The binder covers a largely helical face of a DUF402 domain-containing protein from the Terrabacteria group. Hydrophobic side chains run along this face, with charged residues around them and strands along one edge. The binder, a 72-residue minibinder, meets it with its second and third helices.

Target sequence: MSEPMLYRRRFIPEELIHLKDDIILVLEPDLIITTWNTLHPRKDIARGISAFYLDKGFKVSKVFNKENQIVYWYCDIIQVKKDDEKNTVIIEDLLIDLILYEDGGLRIIDLDELADALDRKLISQEEATYALKTVNSLLQIIYSGHFYTLQEPINQAELL

Starting binder: QDETSEDLIERLREHIDKAIRNSDGKDDRRGQREAVSFAIDIMESSGDDEIIARMLRIIEEFFREMQRNQDQ

This is the structural model for those sequences.
Amino acid sequence: MSEPMLYRRRFIPEELIHLKDDIILVLEPDLIITTWNTLHPRKDIARGISAFYLDKGFKVSKVFNKENQIVYWYCDIIQVKKDDEKNTVIIEDLLIDLILYEDGGLRIIDLDELADALDRKLISQEEATYALKTVNSLLQIIYSGHFYTLQEPINQAELL
Amino acid sequence: QDETSEDLIERLREHIDKAIRNSDGKDDRRGQREAVSFAIDIMESSGDDEIIARMLRIIEEFFREMQRNQDQ
């Protein structure tokens, strides 16, 4: 089975980016794990390992700086579109992000972008509802002390 | 009967204000979940995108306030 073509779609700004330089470490029906380097290094971000939980609706990324230190765990709320005929997976970013810091701090960000997308009719009310329900599901995993179950596949893949 | 959009926004603000007053660690987490759950309930019972967008912006300000408290 050949590796799928991975794309990221954003609504604000509208774009579709082929993730051609990402390296697939794990490929399973409901889980894709990739490793990536930034093309345009930010001051504090250099590389990461991302798990796309295709059946759960979110992506979890272990993020490192240039000194190879963990900066944070970054979670994106996503909607997945597969085209098996073209061997393509499109990851649609639904704007809401969660950031977990190593000290246990949590940030939930960009709800104003979701609000803007809804006002501009870039997303439907159904998509916004899905995004919030998915945030709620992820928050339950975090608050029950089970975020480590989302981290373990990433940590294992890092050893490959 | 139907609540006005201002009634719904006021209920959300009252819910958030209660969560802020009660914030000590675990209560902050409960407040986050309750705000998201309240927004979902309104979205499923209301078809008005403008109200939903206002609620999302209010919830974001709540989350920013929680972040400021954590950064202390």

All structures and binding outcomes here are computed, and none is measured in a laboratory. Each design makes one replacement in the working design, the best so far. Residues named below with numbers up to 72 are the binder's, and those from 100 upward are the target's.

E60, on the third helix, hydrogen-bonds to the backbone of L111 and packs against L111 and the like-charged D112. Would E60K be preferred over the starting design for engaging the target?

Prediction: No, the starting design binds better. Lysine yields no reliable pose, although its charge might seem to suit D112.

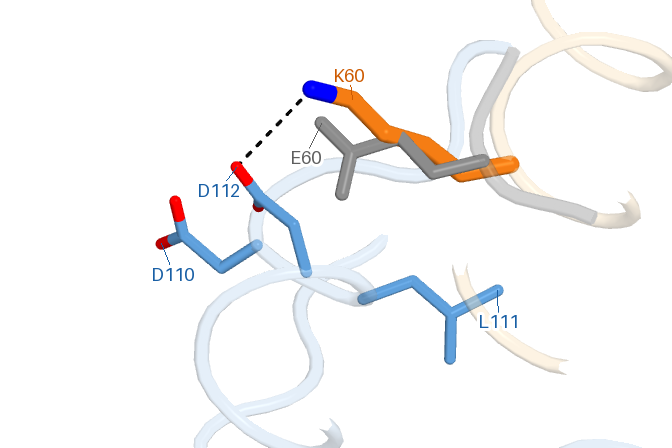
E60K beside D110, L111 and D112, with the old side chain gray, the new one orange and the target's residues blue. Here and below, any dashes link polar atoms that lie close in one sampled model; the text follows the consensus of the predictions, so the two can differ.

I59, on the same helix, rests against L111. Is binding diminished by I59L?

Prediction: No, it is enhanced, and I59L is carried forward. Leucine keeps L111 and takes over a contact with L132 from L56. Branching farther from the backbone may help it fit between these two leucines.

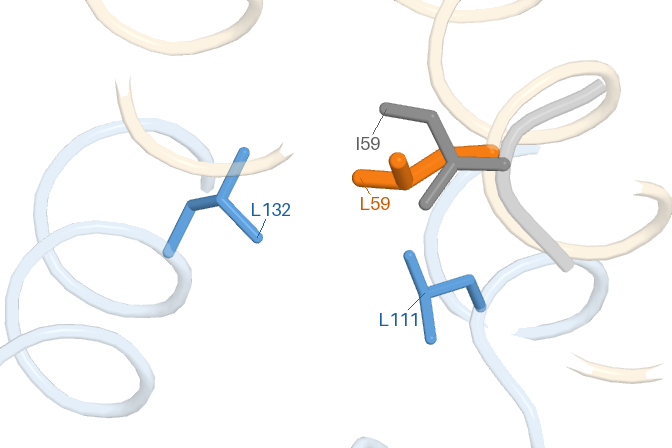
I59L with L111 and L132.

L56, midway along the third helix, lies against L114 and A115. Would adopting L56S improve our hit?

Prediction: No, it is a large setback. No dependable pose emerges, probably because small, polar serine cannot cover this hydrophobic patch.

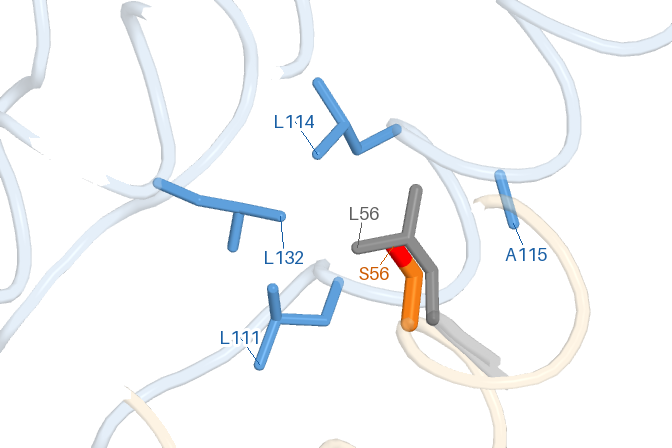
L56S with L111, L114, A115 and L132.

V36, on the second helix, touches L132 and N136. Would V36F be preferred over the working design?

Prediction: No, the working design binds better. The ring reaches I108, L132, V135 and L139, but L59 loses both L111 and L132. The added bulk may disturb neighboring packing.

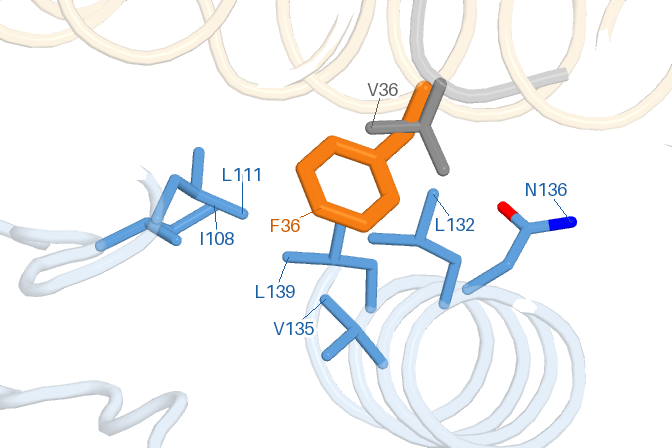
V36F amid I108, L111, L132, V135, N136 and L139.

R57, on the third helix, packs against A115 and forms salt bridges with D116 and D119. Does R57K diminish binding?

Prediction: Yes, sharply. Lysine keeps all three partners, while L59 loses L132. These contacts hardly explain so large a drop, though arginine's broad guanidinium group may suit the site better.

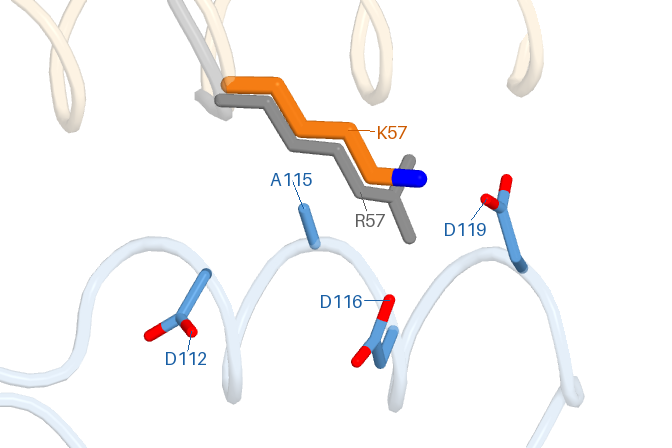
R57K near A115, D116 and D119.

E60 still bonds to the L111 backbone, close to D112. Would swapping it for arginine, E60R, improve our hit?

Prediction: No, it is a major setback. As with lysine, the pose is uncertain, suggesting that long, positive side chains fit poorly here.

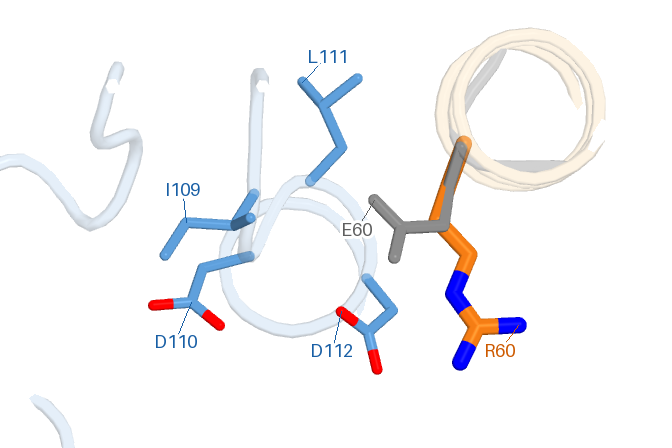
E60R beside I109, D110, L111 and D112.

F63, on the third helix, lies across I108 and L111. Would F63V be favored for engaging the target?

Prediction: No, the working design binds better. Valine keeps only I108 and is probably too short to span both. A new salt bridge from D71 to R107 does not make up the difference.

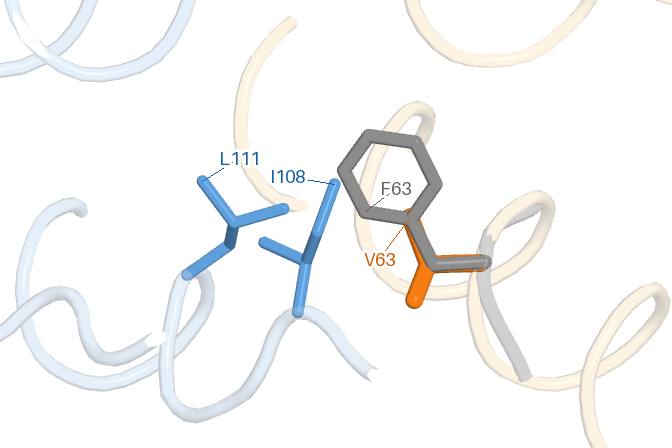
F63V with I108 and L111.

E60A removes the carboxylate that bonds to the L111 backbone and sits near D112. Is binding diminished?

Prediction: No, it is about the same, and E60 stays. Alanine simply packs against L111 and D112. Relief from charge repulsion may offset the lost hydrogen bond.

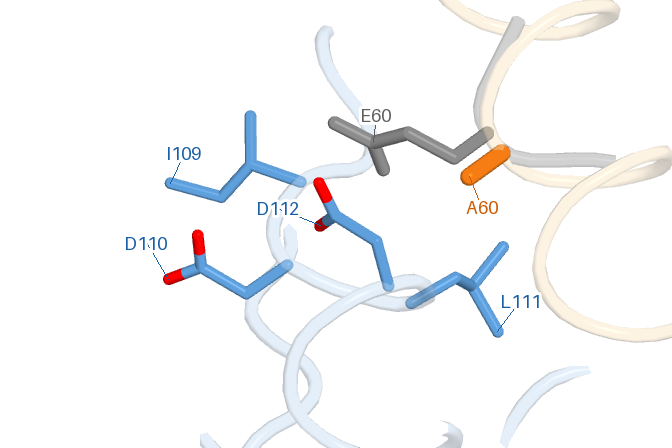
E60A beside I109, D110, L111 and D112.

L56I puts an isomer in place of the leucine touching L114 and A115. Would this swap improve our hit?

Prediction: No, it is a large setback. Isoleucine keeps both contacts and adds L111, but L59 loses L111 and E60 loses its hydrogen bond. Branching next to the backbone may unsettle this stretch of helix.

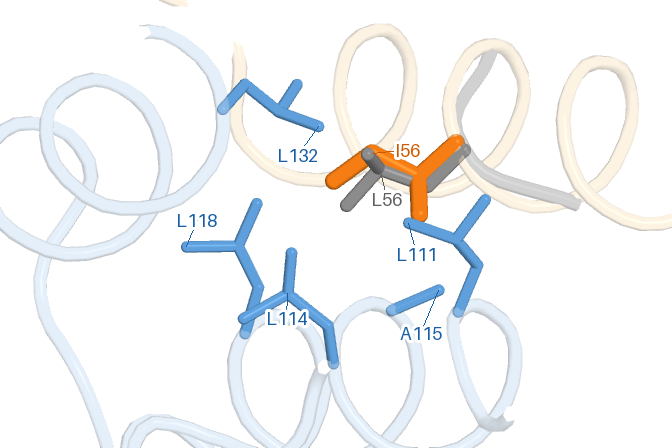
L56I among L111, L114, A115, L118 and L132.

F63Y adds a hydroxyl to the ring covering I108 and L111. Would it be preferred over the working design?

Prediction: No, the working design binds far better. Tyrosine keeps both partners, though L59 loses L111. The hydroxyl may be hard to accommodate in these nonpolar surroundings.

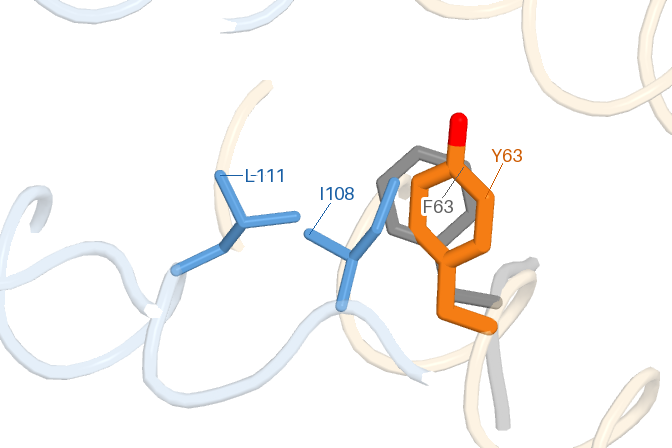
F63Y with I108 and L111.

I52, early in the third helix, packs against L118 and Q125. Does I52Q diminish binding?

Prediction: No, binding is enhanced, and I52Q joins I59L in the working design. Glutamine keeps both contacts and hydrogen-bonds to Q125, so an amide seems to suit this partly polar edge. Nearby, L56 regains L132 while V36 and L59 lose it.

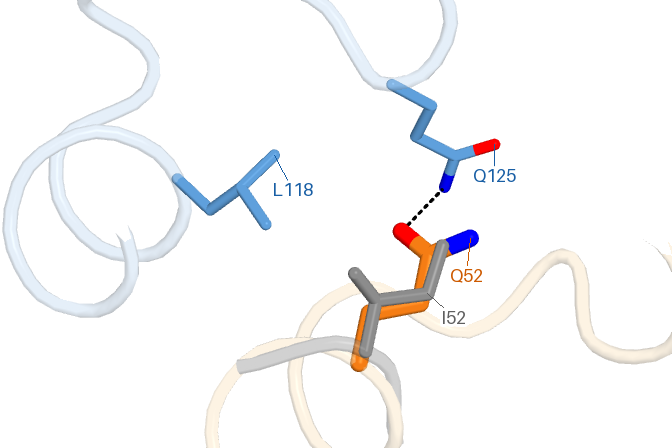
I52Q with L118 and Q125.

F63L trades the ring over I108 and L111 for an aliphatic side chain. Would that improve our hit?

Prediction: No, it is a large setback. Leucine reaches only I108, and R33, Q52 and E60 each lose a hydrogen bond. Hydrophobicity alone appears insufficient here.

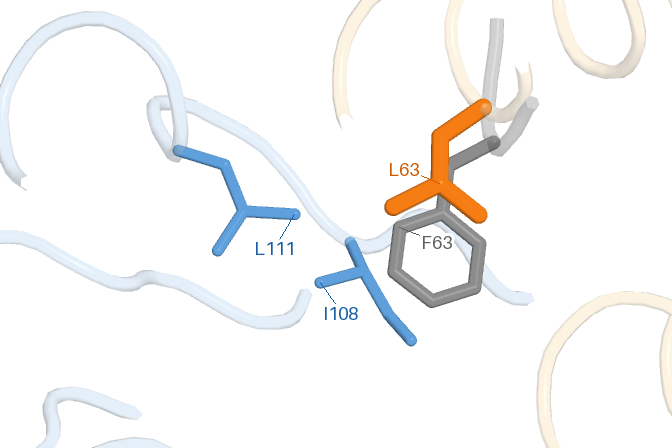
F63L with I108 and L111.

F63 still spans I108 and L111. Now that Q52 is present, would F63V be preferred?

Prediction: No, the working design binds far better. Valine again misses L111, and R29, Q32 and R33 lose contacts with Y143. The missing ring may affect how the whole binder sits.

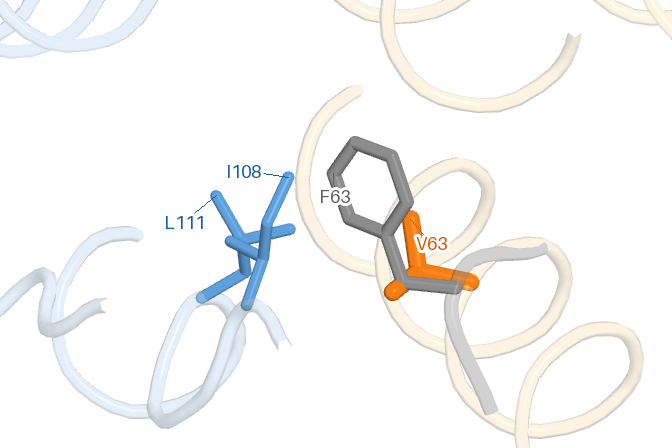
F63V with I108 and L111, in the binder carrying Q52.

R29, on the second helix, packs against Y143 and hydrogen-bonds to its backbone. Is binding diminished by R29Y?

Prediction: No, it is enhanced, and R29Y is carried forward. Tyrosine packs against L106, I142 and Y143 and hydrogen-bonds to the G104 backbone, while K26 gains a salt bridge with D103. Q32 and R33 each lose a hydrogen bond, but a ring with a polar tip seems well matched to this corner.

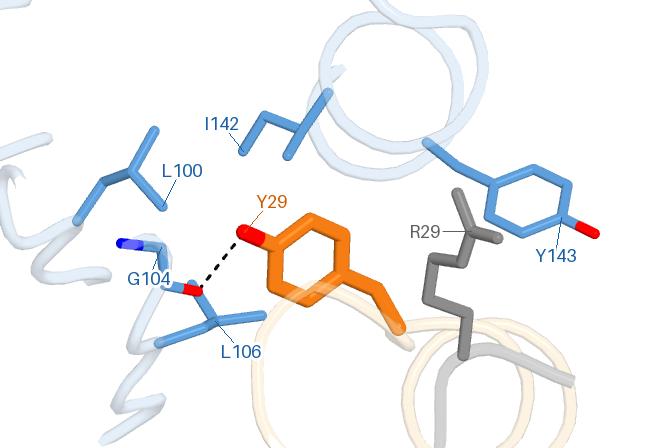
R29Y among L100, G104, L106, I142 and Y143.

Y29A removes that ring from G104, L106, I142 and Y143. Would the swap improve our hit?

Prediction: No, it is a setback. Alanine touches only Y143, and K26 leaves D103 and G105. This supports the idea that tyrosine helps by filling the corner.

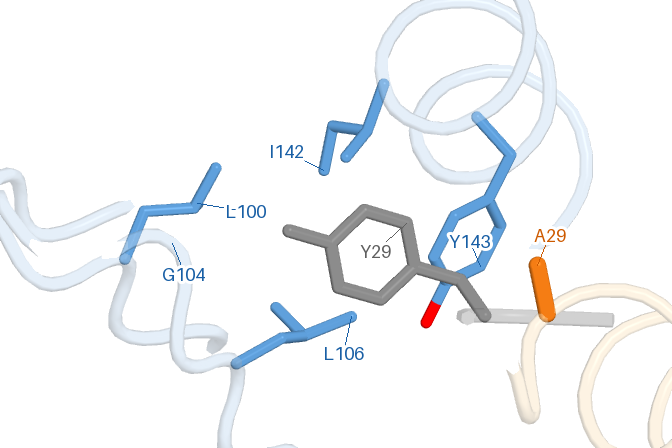
Y29A among L100, G104, L106, I142 and Y143.

R57 continues to touch A115 and pair with D116 and D119. Would R57N be favored over the working design?

Prediction: No, the working design binds better. Asparagine only grazes D112 and A115, and is probably too short, as well as uncharged, to stand in for arginine.

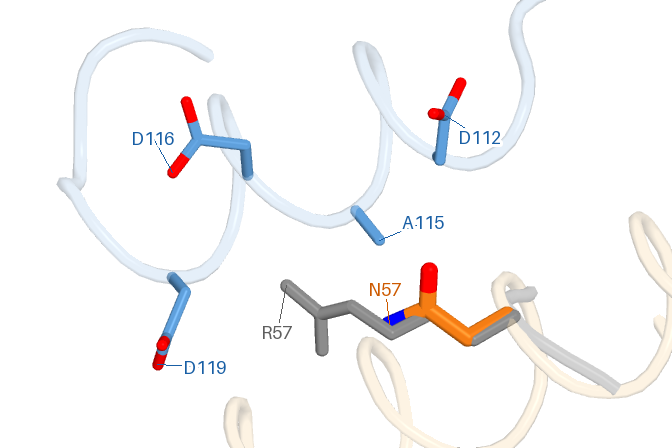
R57N near D112, A115, D116 and D119.

L56 now touches L132 as well as L114 and A115. Does L56I diminish binding in this setting?

Prediction: Yes, greatly. Isoleucine exchanges L132 for L111, while Q32 loses I108 and V36 loses V135. Leucine's particular shape again seems to matter.

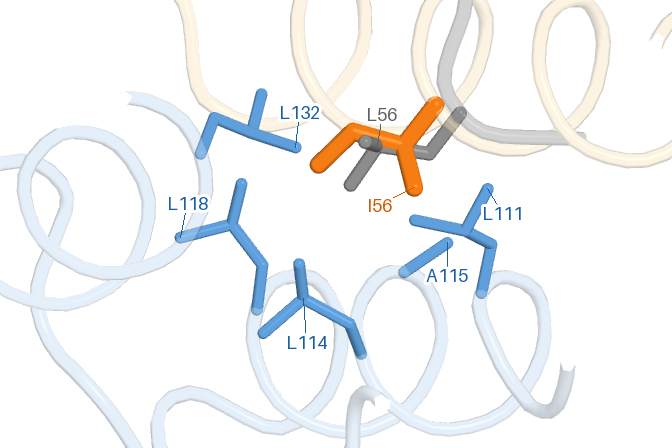
L56I among L111, L114, A115, L118 and L132, in the binder carrying Y29.

With Y29 and Q52 in place, would R57K, at the position touching A115, D116 and D119, improve our hit?

Prediction: No, it is a large setback. Lysine keeps A115 and D116 but loses D119. Since neutral asparagine costs less, lost salt bridges cannot be the whole explanation.

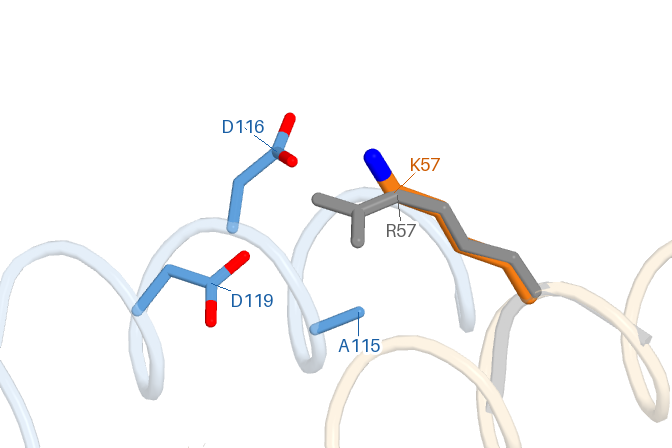
R57K with A115, D116 and D119.

Q67, late in the third helix, packs against R107 and hydrogen-bonds to it. Would Q67E be preferred for engaging the target?

Prediction: No, neither binds better, and Q67 stays. Glutamate forms a salt bridge with R107, while K26 loses its own with D103. The changes may cancel, or such peripheral pairs may contribute little.

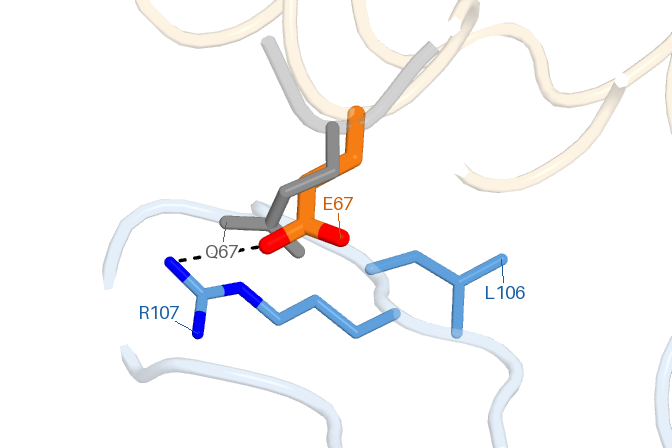
Q67E near L106 and R107.

The best design overall carries R29Y, I52Q and I59L. It is predicted to bind far better than the starting design, with a confidently modelled interface.

Final binder: QDETSEDLIERLREHIDKAIRNSDGKDDYRGQREAVSFAIDIMESSGDDEIQARMLRILEEFFREMQRNQDQ

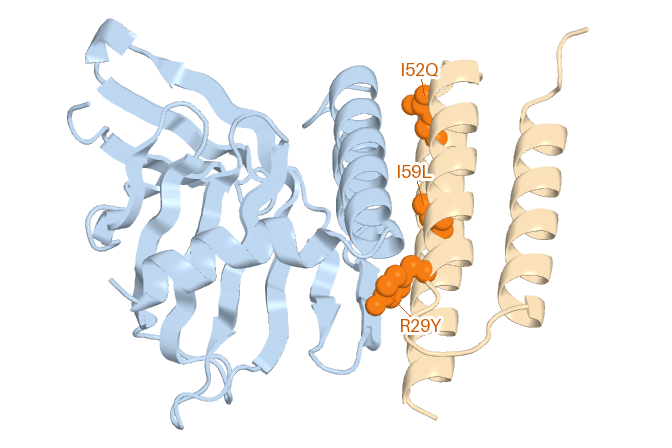
The final complex, with the target pale blue, the binder pale orange and the side chains that differ from the start as orange spheres.

The predictions favor a closely fitted hydrophobic center on this target: leucine at binder positions 56 and 59 against L111, L114, A115 and L132, phenylalanine at 63 across I108 and L111, and valine over phenylalanine at 36. I40 and M43 also cover L132 in the model, though neither is varied here. Around this center, they favor tyrosine at 29 for the corner formed by G104, L106, I142 and Y143, glutamine at 52 for Q125, and arginine at 57 for D116 and D119. Position 60 tolerates glutamate or alanine, and 67 tolerates glutamine or glutamate.

They disfavor lysine or arginine at 60, serine or isoleucine at 56, lysine or asparagine at 57, alanine at 29, and valine, leucine or tyrosine at 63. Even conservative replacements can be costly at 56, 57 and 63, where side-chain shape appears to matter as much as chemical class.